Researcher: The target is a DUF5615 domain-containing protein from Halobacteriales: MRIIVDENVSDAVVNAVRAAGHELELVRDAYGTGTDDTEIESRAGEDARAVLTHDDDFLGLDAPHAPVLFMPDDSPSVARVASAINRMEDNGIDLTDGEFFVPDGWA

The starting nanobody, numbered sequentially along its chain, is: QVQLVESGGGLVQAGDSLRLSCAASGRDLSNYEMGWFRQAPGKERERVASISGDGGSTDYADSVKGRFTISRDNAKRTLYLQMNTLKPEDTAVYYCAAIDDYYKSYWGQGTQVTVSS

Modeller: Every structure and every effect on binding here is computed rather than measured.

Researcher: Binder S105, in CDR3, hydrogen-bonds to the backbone of target E99 through both its backbone and its side chain, and rests against target F101. Is predicted binding diminished in the S105K mutant?

Modeller: Yes, greatly diminished in the prediction, so the starting design remains our template. No reliable pose emerges, which leaves the new contacts unknown. A long, charged lysine may not fit where the two backbones come so close.

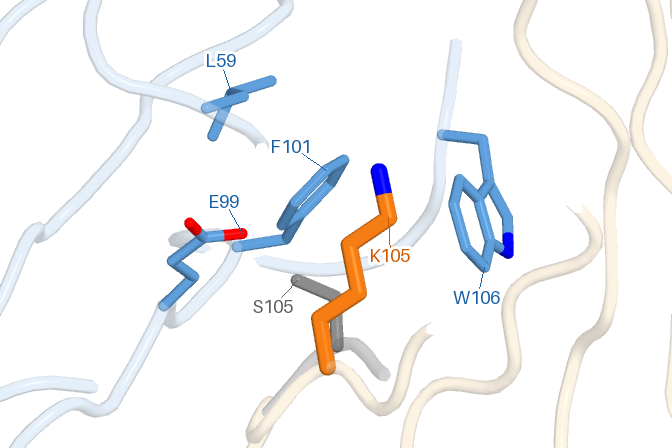
S105K with target L59, E99, F101 and W106, showing the old side chain in gray, the new one in orange and the target's residues in blue. Here and below, any dashes link polar atoms that lie close in one sampled model; only those that persist from model to model count as bonds in the text.

Researcher: Binder Y102, also in CDR3, lies against target R87, N91 and I93 and hydrogen-bonds to N91. Would swapping the template for the Y102D mutant improve our design?

Modeller: No, it is a large predicted setback, with no dependable model of the complex. Aspartate might seem a good partner for target R87, but it probably cannot replace the broad packing surface of a ring.

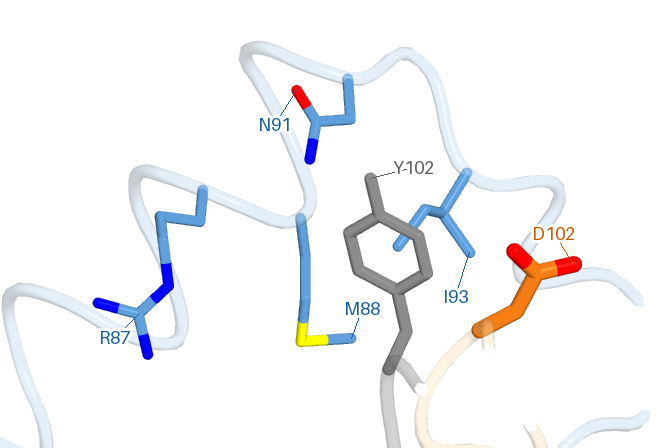
Y102D with target R87, M88, N91 and I93.

Researcher: The neighbouring binder D101 has a backbone hydrogen bond with target R87. Predict the effect on complex formation of D101V/Y102Q, which also replaces that tyrosine.

Modeller: Complex formation is predicted to be strongly disfavoured, and the binder cannot be placed with confidence. Losing the ring again is a plausible cause, though the two changes cannot be separated.

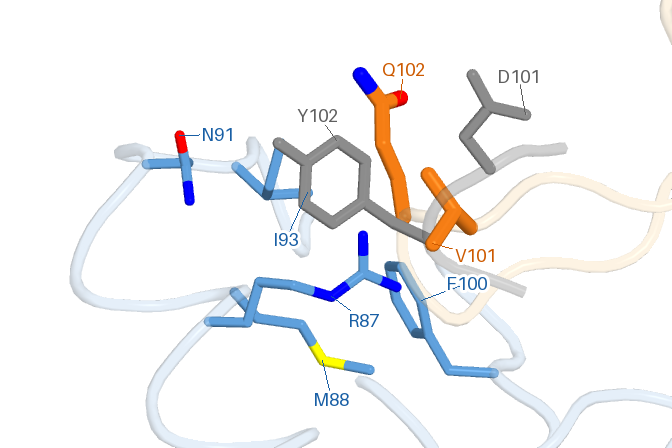
D101V/Y102Q laid onto the template's pose, with target R87, M88, N91, I93 and F100.

Researcher: Binder Y103 in CDR3 pairs its backbone with target F101 and contacts target F101, P103, D104 and G105. Is D101Q/Y103V harmful or helpful to the complex?

Modeller: Helpful, by prediction, and this mutant becomes the template. Both positions keep their backbone hydrogen bonds, and V103 touches target V102 in place of P103. Binder K104 gains a hydrogen bond to the backbone of target D94, while binder R47 loses contact with target W106. Valine favours an extended backbone, which may suit this strand-like pairing, but neither change can take the credit alone.

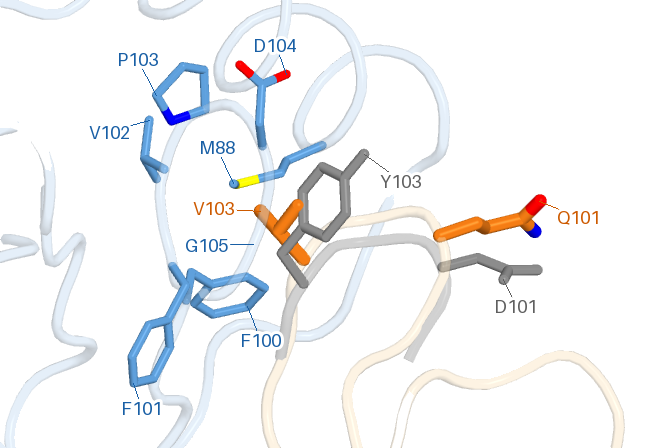
D101Q/Y103V with target M88 and the stretch from F100 to G105.

Researcher: Binder M34, in CDR1, only grazes target W106. True or false: the M34Y mutant is expected to bind less tightly than the template.

Modeller: False; it is predicted to bind more tightly, and Y34 is carried forward. The tyrosine also makes minimal contact with target W106, and the bond from binder Q101 to target R87 is absent in this model. The contacts do not explain the gain, which might come from how the residue supports the binder's loops.

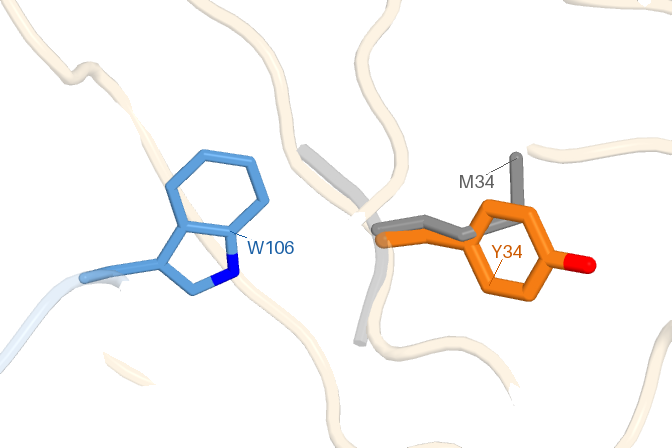
M34Y with target W106.

Researcher: Back at binder S105, the hydroxyl bonds to the backbone of target E99, beside target F101. If we make S105A, do we lose affinity?

Modeller: No, we are predicted to gain it, and A105 joins the template. The hydroxyl's bond is gone, but the backbone pairing with target E99 and the contact with target F101 remain. A small nonpolar group probably suits the nearby phenyl ring, and the serine's bond may not repay the cost of taking its hydroxyl out of water.

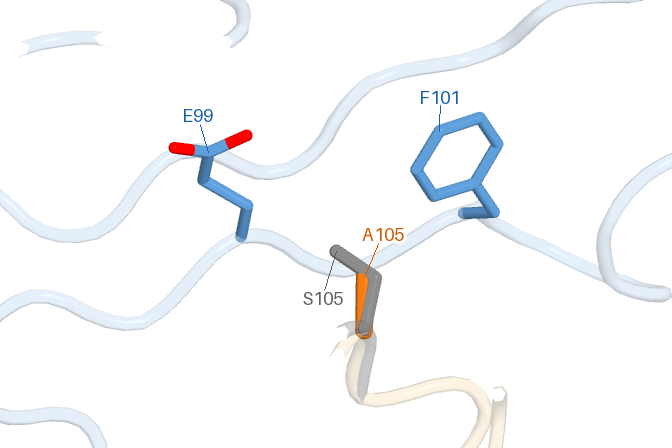
S105A with target E99 and F101.

Researcher: Binder Y34 hardly reaches target W106. Is modelled binding diminished in the Y34L mutant?

Modeller: Yes, it is predicted to be diminished, so Y34 stays. Leucine has similarly little contact with target W106, although binder R47 touches that tryptophan again. Tyrosine outperforms both methionine and leucine, perhaps through a role within the binder, since the interface offers no clear reason.

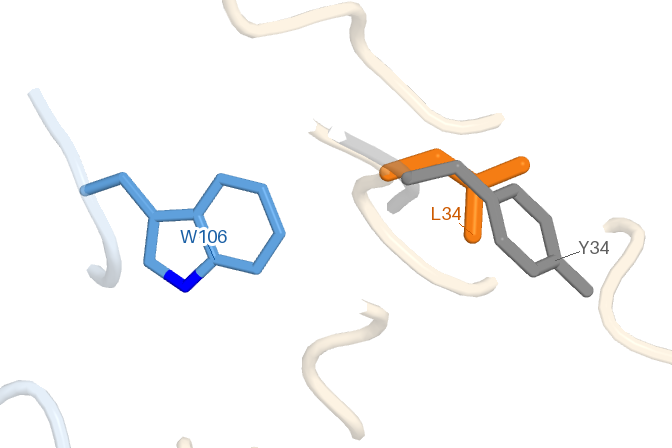
Y34L with target W106.

Researcher: Binder A105 pairs with the backbone of target E99 and sits against target F101. Would swapping the template for A105Y be an improvement?

Modeller: No, the prediction is a severe setback, without a trustworthy pose. Tyrosine and lysine differ in chemistry, yet both fare badly here, which suggests that their size is the problem.

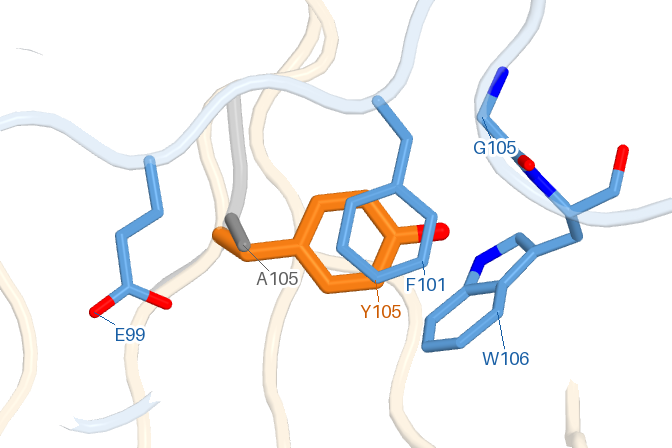
A105Y with target E99, F101, G105 and W106.

Researcher: Binder A97, at the base of CDR3, is in contact with target W106. What does A97V do to complex formation?

Modeller: Complex formation is predicted to be disfavoured. Although larger, valine only brushes target W106, while binder R47 gains contact with that residue and binder A105 with target E99. The branched side chain may disturb how the tryptophan sits against the binder.

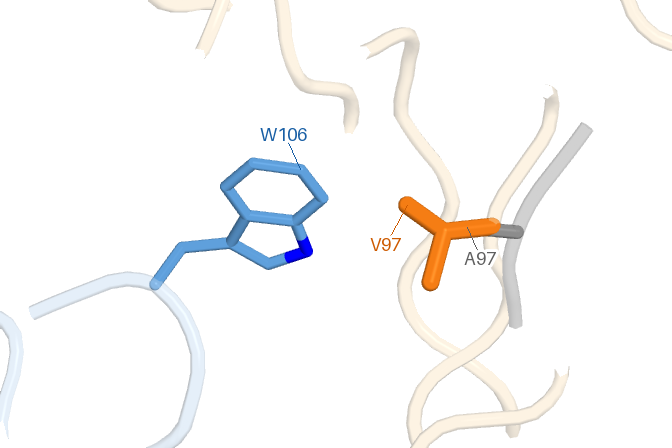
A97V with target W106.

Researcher: A97S/Y102S alters both that alanine beside target W106 and the binder tyrosine lying across target R87, N91 and I93. Is it harmful or helpful?

Modeller: Very harmful, according to the prediction. S97 still contacts target W106, but S102 retains only target I93. Binder K104 loses its bond to target D94, and binder E44 comes against target D57. The lost packing points to position 102, though a polar serine at 97 could contribute.

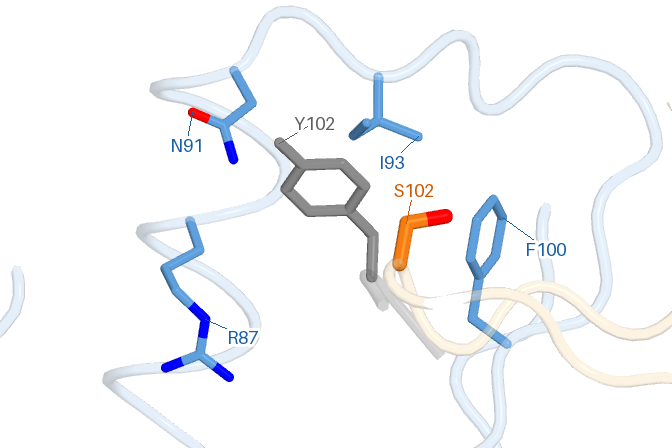
Y102S with target R87, N91, I93 and F100.

Researcher: Binder K104, in CDR3, lies along target F100 and hydrogen-bonds to the backbone of target D94. True or false: K104V is modelled to bind less tightly than the template.

Modeller: True, predicted binding is far weaker, and no convincing pose is found. Lysine offers a long hydrocarbon stem to lay against a ring and a polar tip beyond it. Valine probably lacks the reach to do the same job.

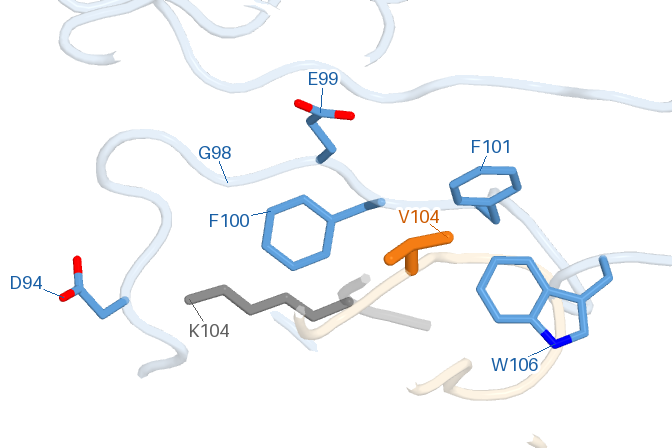
K104V laid onto the template's pose, with target D94, G98, E99, F100, F101 and W106.

Researcher: Binder V103 pairs with the backbone of target F101 and touches target F101, V102, D104 and G105. If we make V103W, do we lose affinity?

Modeller: Yes, predicted affinity falls. Tryptophan keeps the pairing, reaches target A84, R87, M88 and P103, and hydrogen-bonds to the backbone of P103. However, it leaves target G105, binder Y102 loses target R87, and binder K104 loses its bond to target D94. Binder E44 also meets the like-charged target D57. The bulky ring seems to win its contacts at its neighbours' expense.

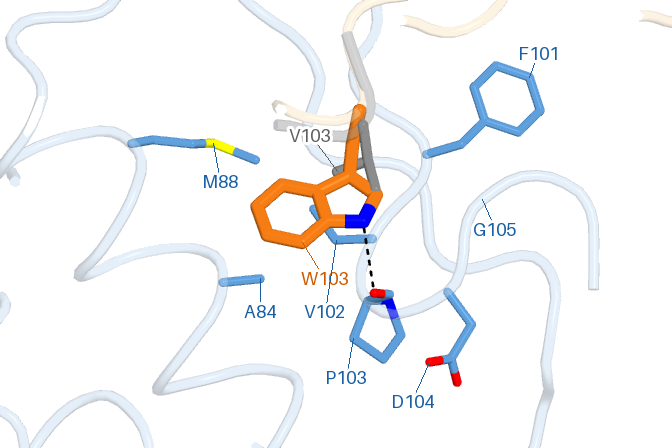
V103W with target A84, M88 and the stretch from F101 to G105.

Researcher: In the present template, binder Y102 still spans target R87, N91 and I93. Is predicted binding diminished by Y102D in this setting?

Modeller: Yes, it is again computed to be diminished. This time there is a pose, in which aspartate touches only target I93 and forms no salt bridge with R87. Binder V103 also loses target V102, and binder K104 its bond to target D94. This supports the idea that the patch needs broad coverage more than a negative charge.

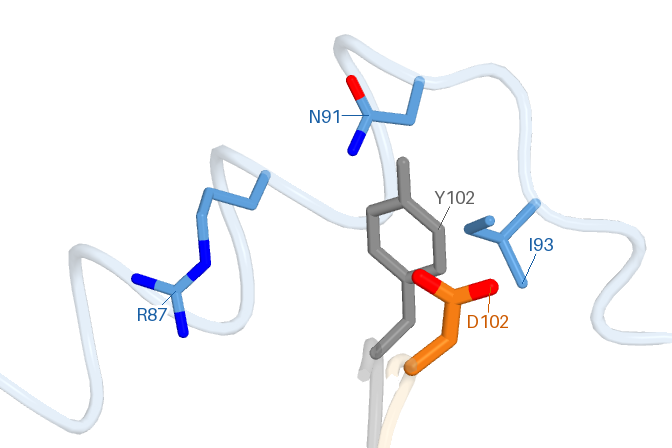
Y102D with target R87, N91 and I93.

Researcher: Binder V103 sits against target F101, V102, D104 and G105. Would swapping the template for V103L improve matters?

Modeller: No, it is predicted to be a lateral move, and V103 stays. Leucine keeps the backbone pairing and contacts target M88, F101 and P103, so a modest aliphatic side chain apparently fits in more than one way. The bond from binder K104 to target D94 disappears with no clear penalty, suggesting that it is dispensable.

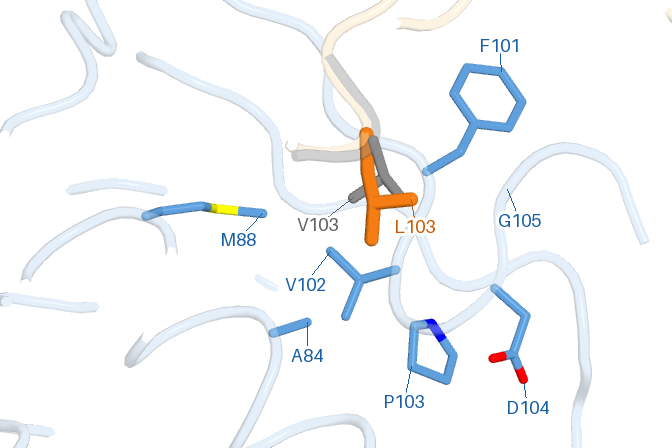
V103L with target A84, M88 and the stretch from F101 to G105.

Researcher: Binder G35, in CDR1, has only marginal contact with target W106, while binder A105 meets target E99 and F101. Predict the effect of G35R/A105H on complex formation.

Modeller: It is predicted to be heavily disfavoured, with no reliable arrangement of the partners. Histidine fits the pattern of large residues faring badly at 105, but replacing glycine with arginine could be disruptive by itself.

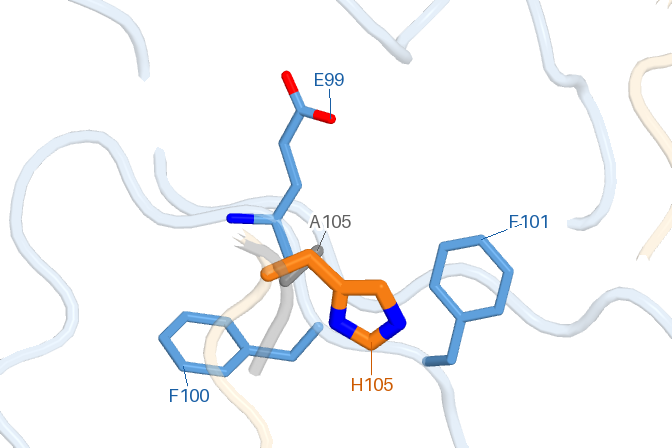
A105H with target E99, F100 and F101.

Researcher: Binder A97 offers just a methyl group to target W106. Is A97L harmful or helpful to the complex?

Modeller: Harmful, in the prediction, even though leucine touches both target F101 and W106. The binder's framework contacts shift too: E44 moves from target D56 to D57, R45 meets target G60, and R47 meets target W106. As with valine, the extra bulk probably alters how the two surfaces fit together.

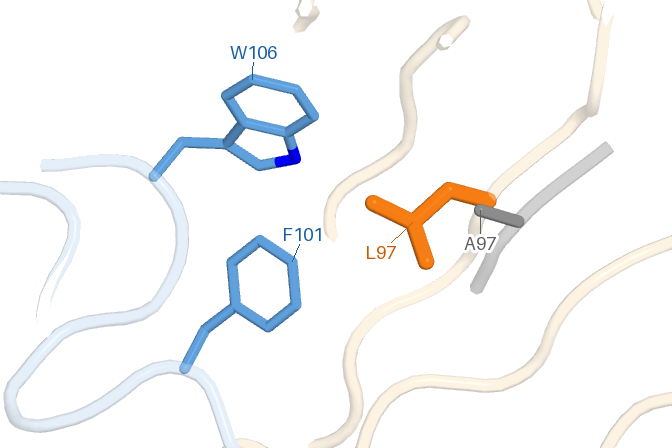
A97L with target F101 and W106.

Researcher: Binder Y34 and G35 both scarcely touch target W106. True or false: Y34F/G35N is expected to bind less tightly than the template.

Modeller: True, it is predicted to bind much less tightly, and its pose is too uncertain to read. Both mutants that replace G35 fare badly, so there may be little room for a side chain there. Each carries a second change, however, and here the loss of the tyrosine hydroxyl could matter.

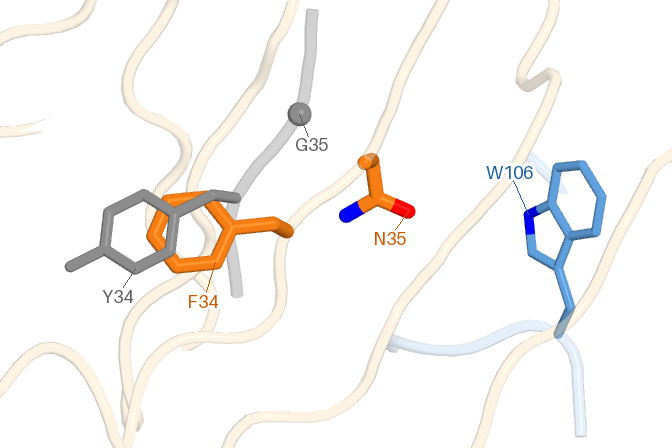
Y34F/G35N with target W106.

Researcher: Binder Y102 combines packing against target R87, N91 and I93 with a hydrogen bond to N91. If we make Y102W, do we lose affinity?

Modeller: No, predicted affinity is about the same, and the template keeps Y102. Tryptophan covers the same three residues without the bond to target N91, and binder K104 loses its bond to target D94. A broad aromatic face seems to matter more than either hydrogen bond.

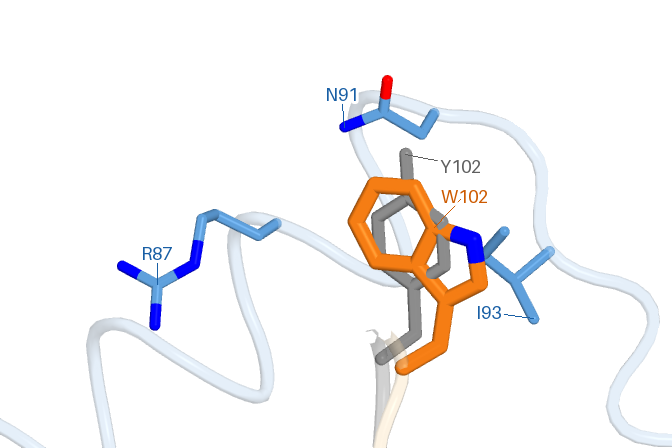
Y102W with target R87, N91 and I93.

Researcher: Which design is best overall?

Modeller: The one carrying M34Y/D101Q/Y103V/S105A. It is predicted to be far better than the starting design, with moderate confidence in its modelled interface. Its sequence is: QVQLVESGGGLVQAGDSLRLSCAASGRDLSNYEYGWFRQAPGKERERVASISGDGGSTDYADSVKGRFTISRDNAKRTLYLQMNTLKPEDTAVYYCAAIDQYVKAYWGQGTQVTVSS

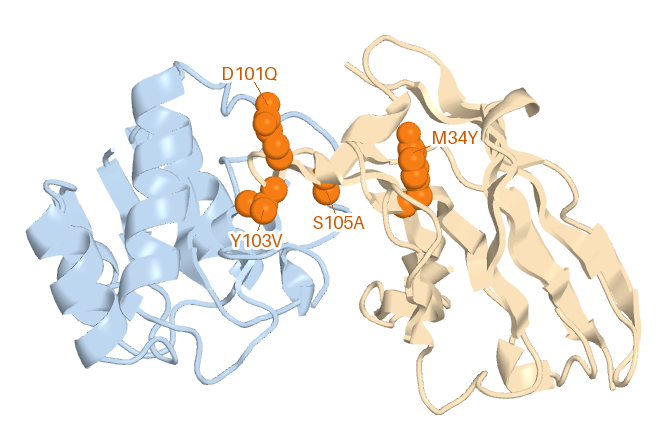
The whole final complex, with the target in pale blue, the binder in pale orange and the side chains that differ from the start as orange spheres.

Researcher: What does this target want from a binder?

Modeller: The predictions favour a CDR3 whose backbone pairs with target F101 and E99 through binder positions 103 and 105. They prefer valine or leucine to tryptophan at 103, and alanine to serine at 105. At binder 102 they favour an aromatic ring across target R87, N91 and I93, and at 104 a long lysine along target F100. Binder Q101 has its backbone bond to target R87 in the final model, but the value of its side chain is not isolated.

Target W106 rests against binder F37, S50, A97 and I99, while target F101 also meets binder F37, I99 and W107. Of these binder positions only 97 is varied, and alanine does best. Nearby, the predictions favour tyrosine at binder 34, for reasons the contacts leave open, and more tentatively glycine at 35.

They argue against bulk at binder 97 or 105, small polar residues at 102 and valine at 104. Extra contacts alone are a poor guide, as larger side chains at 97 and 103 can touch more of the target and still weaken predicted binding.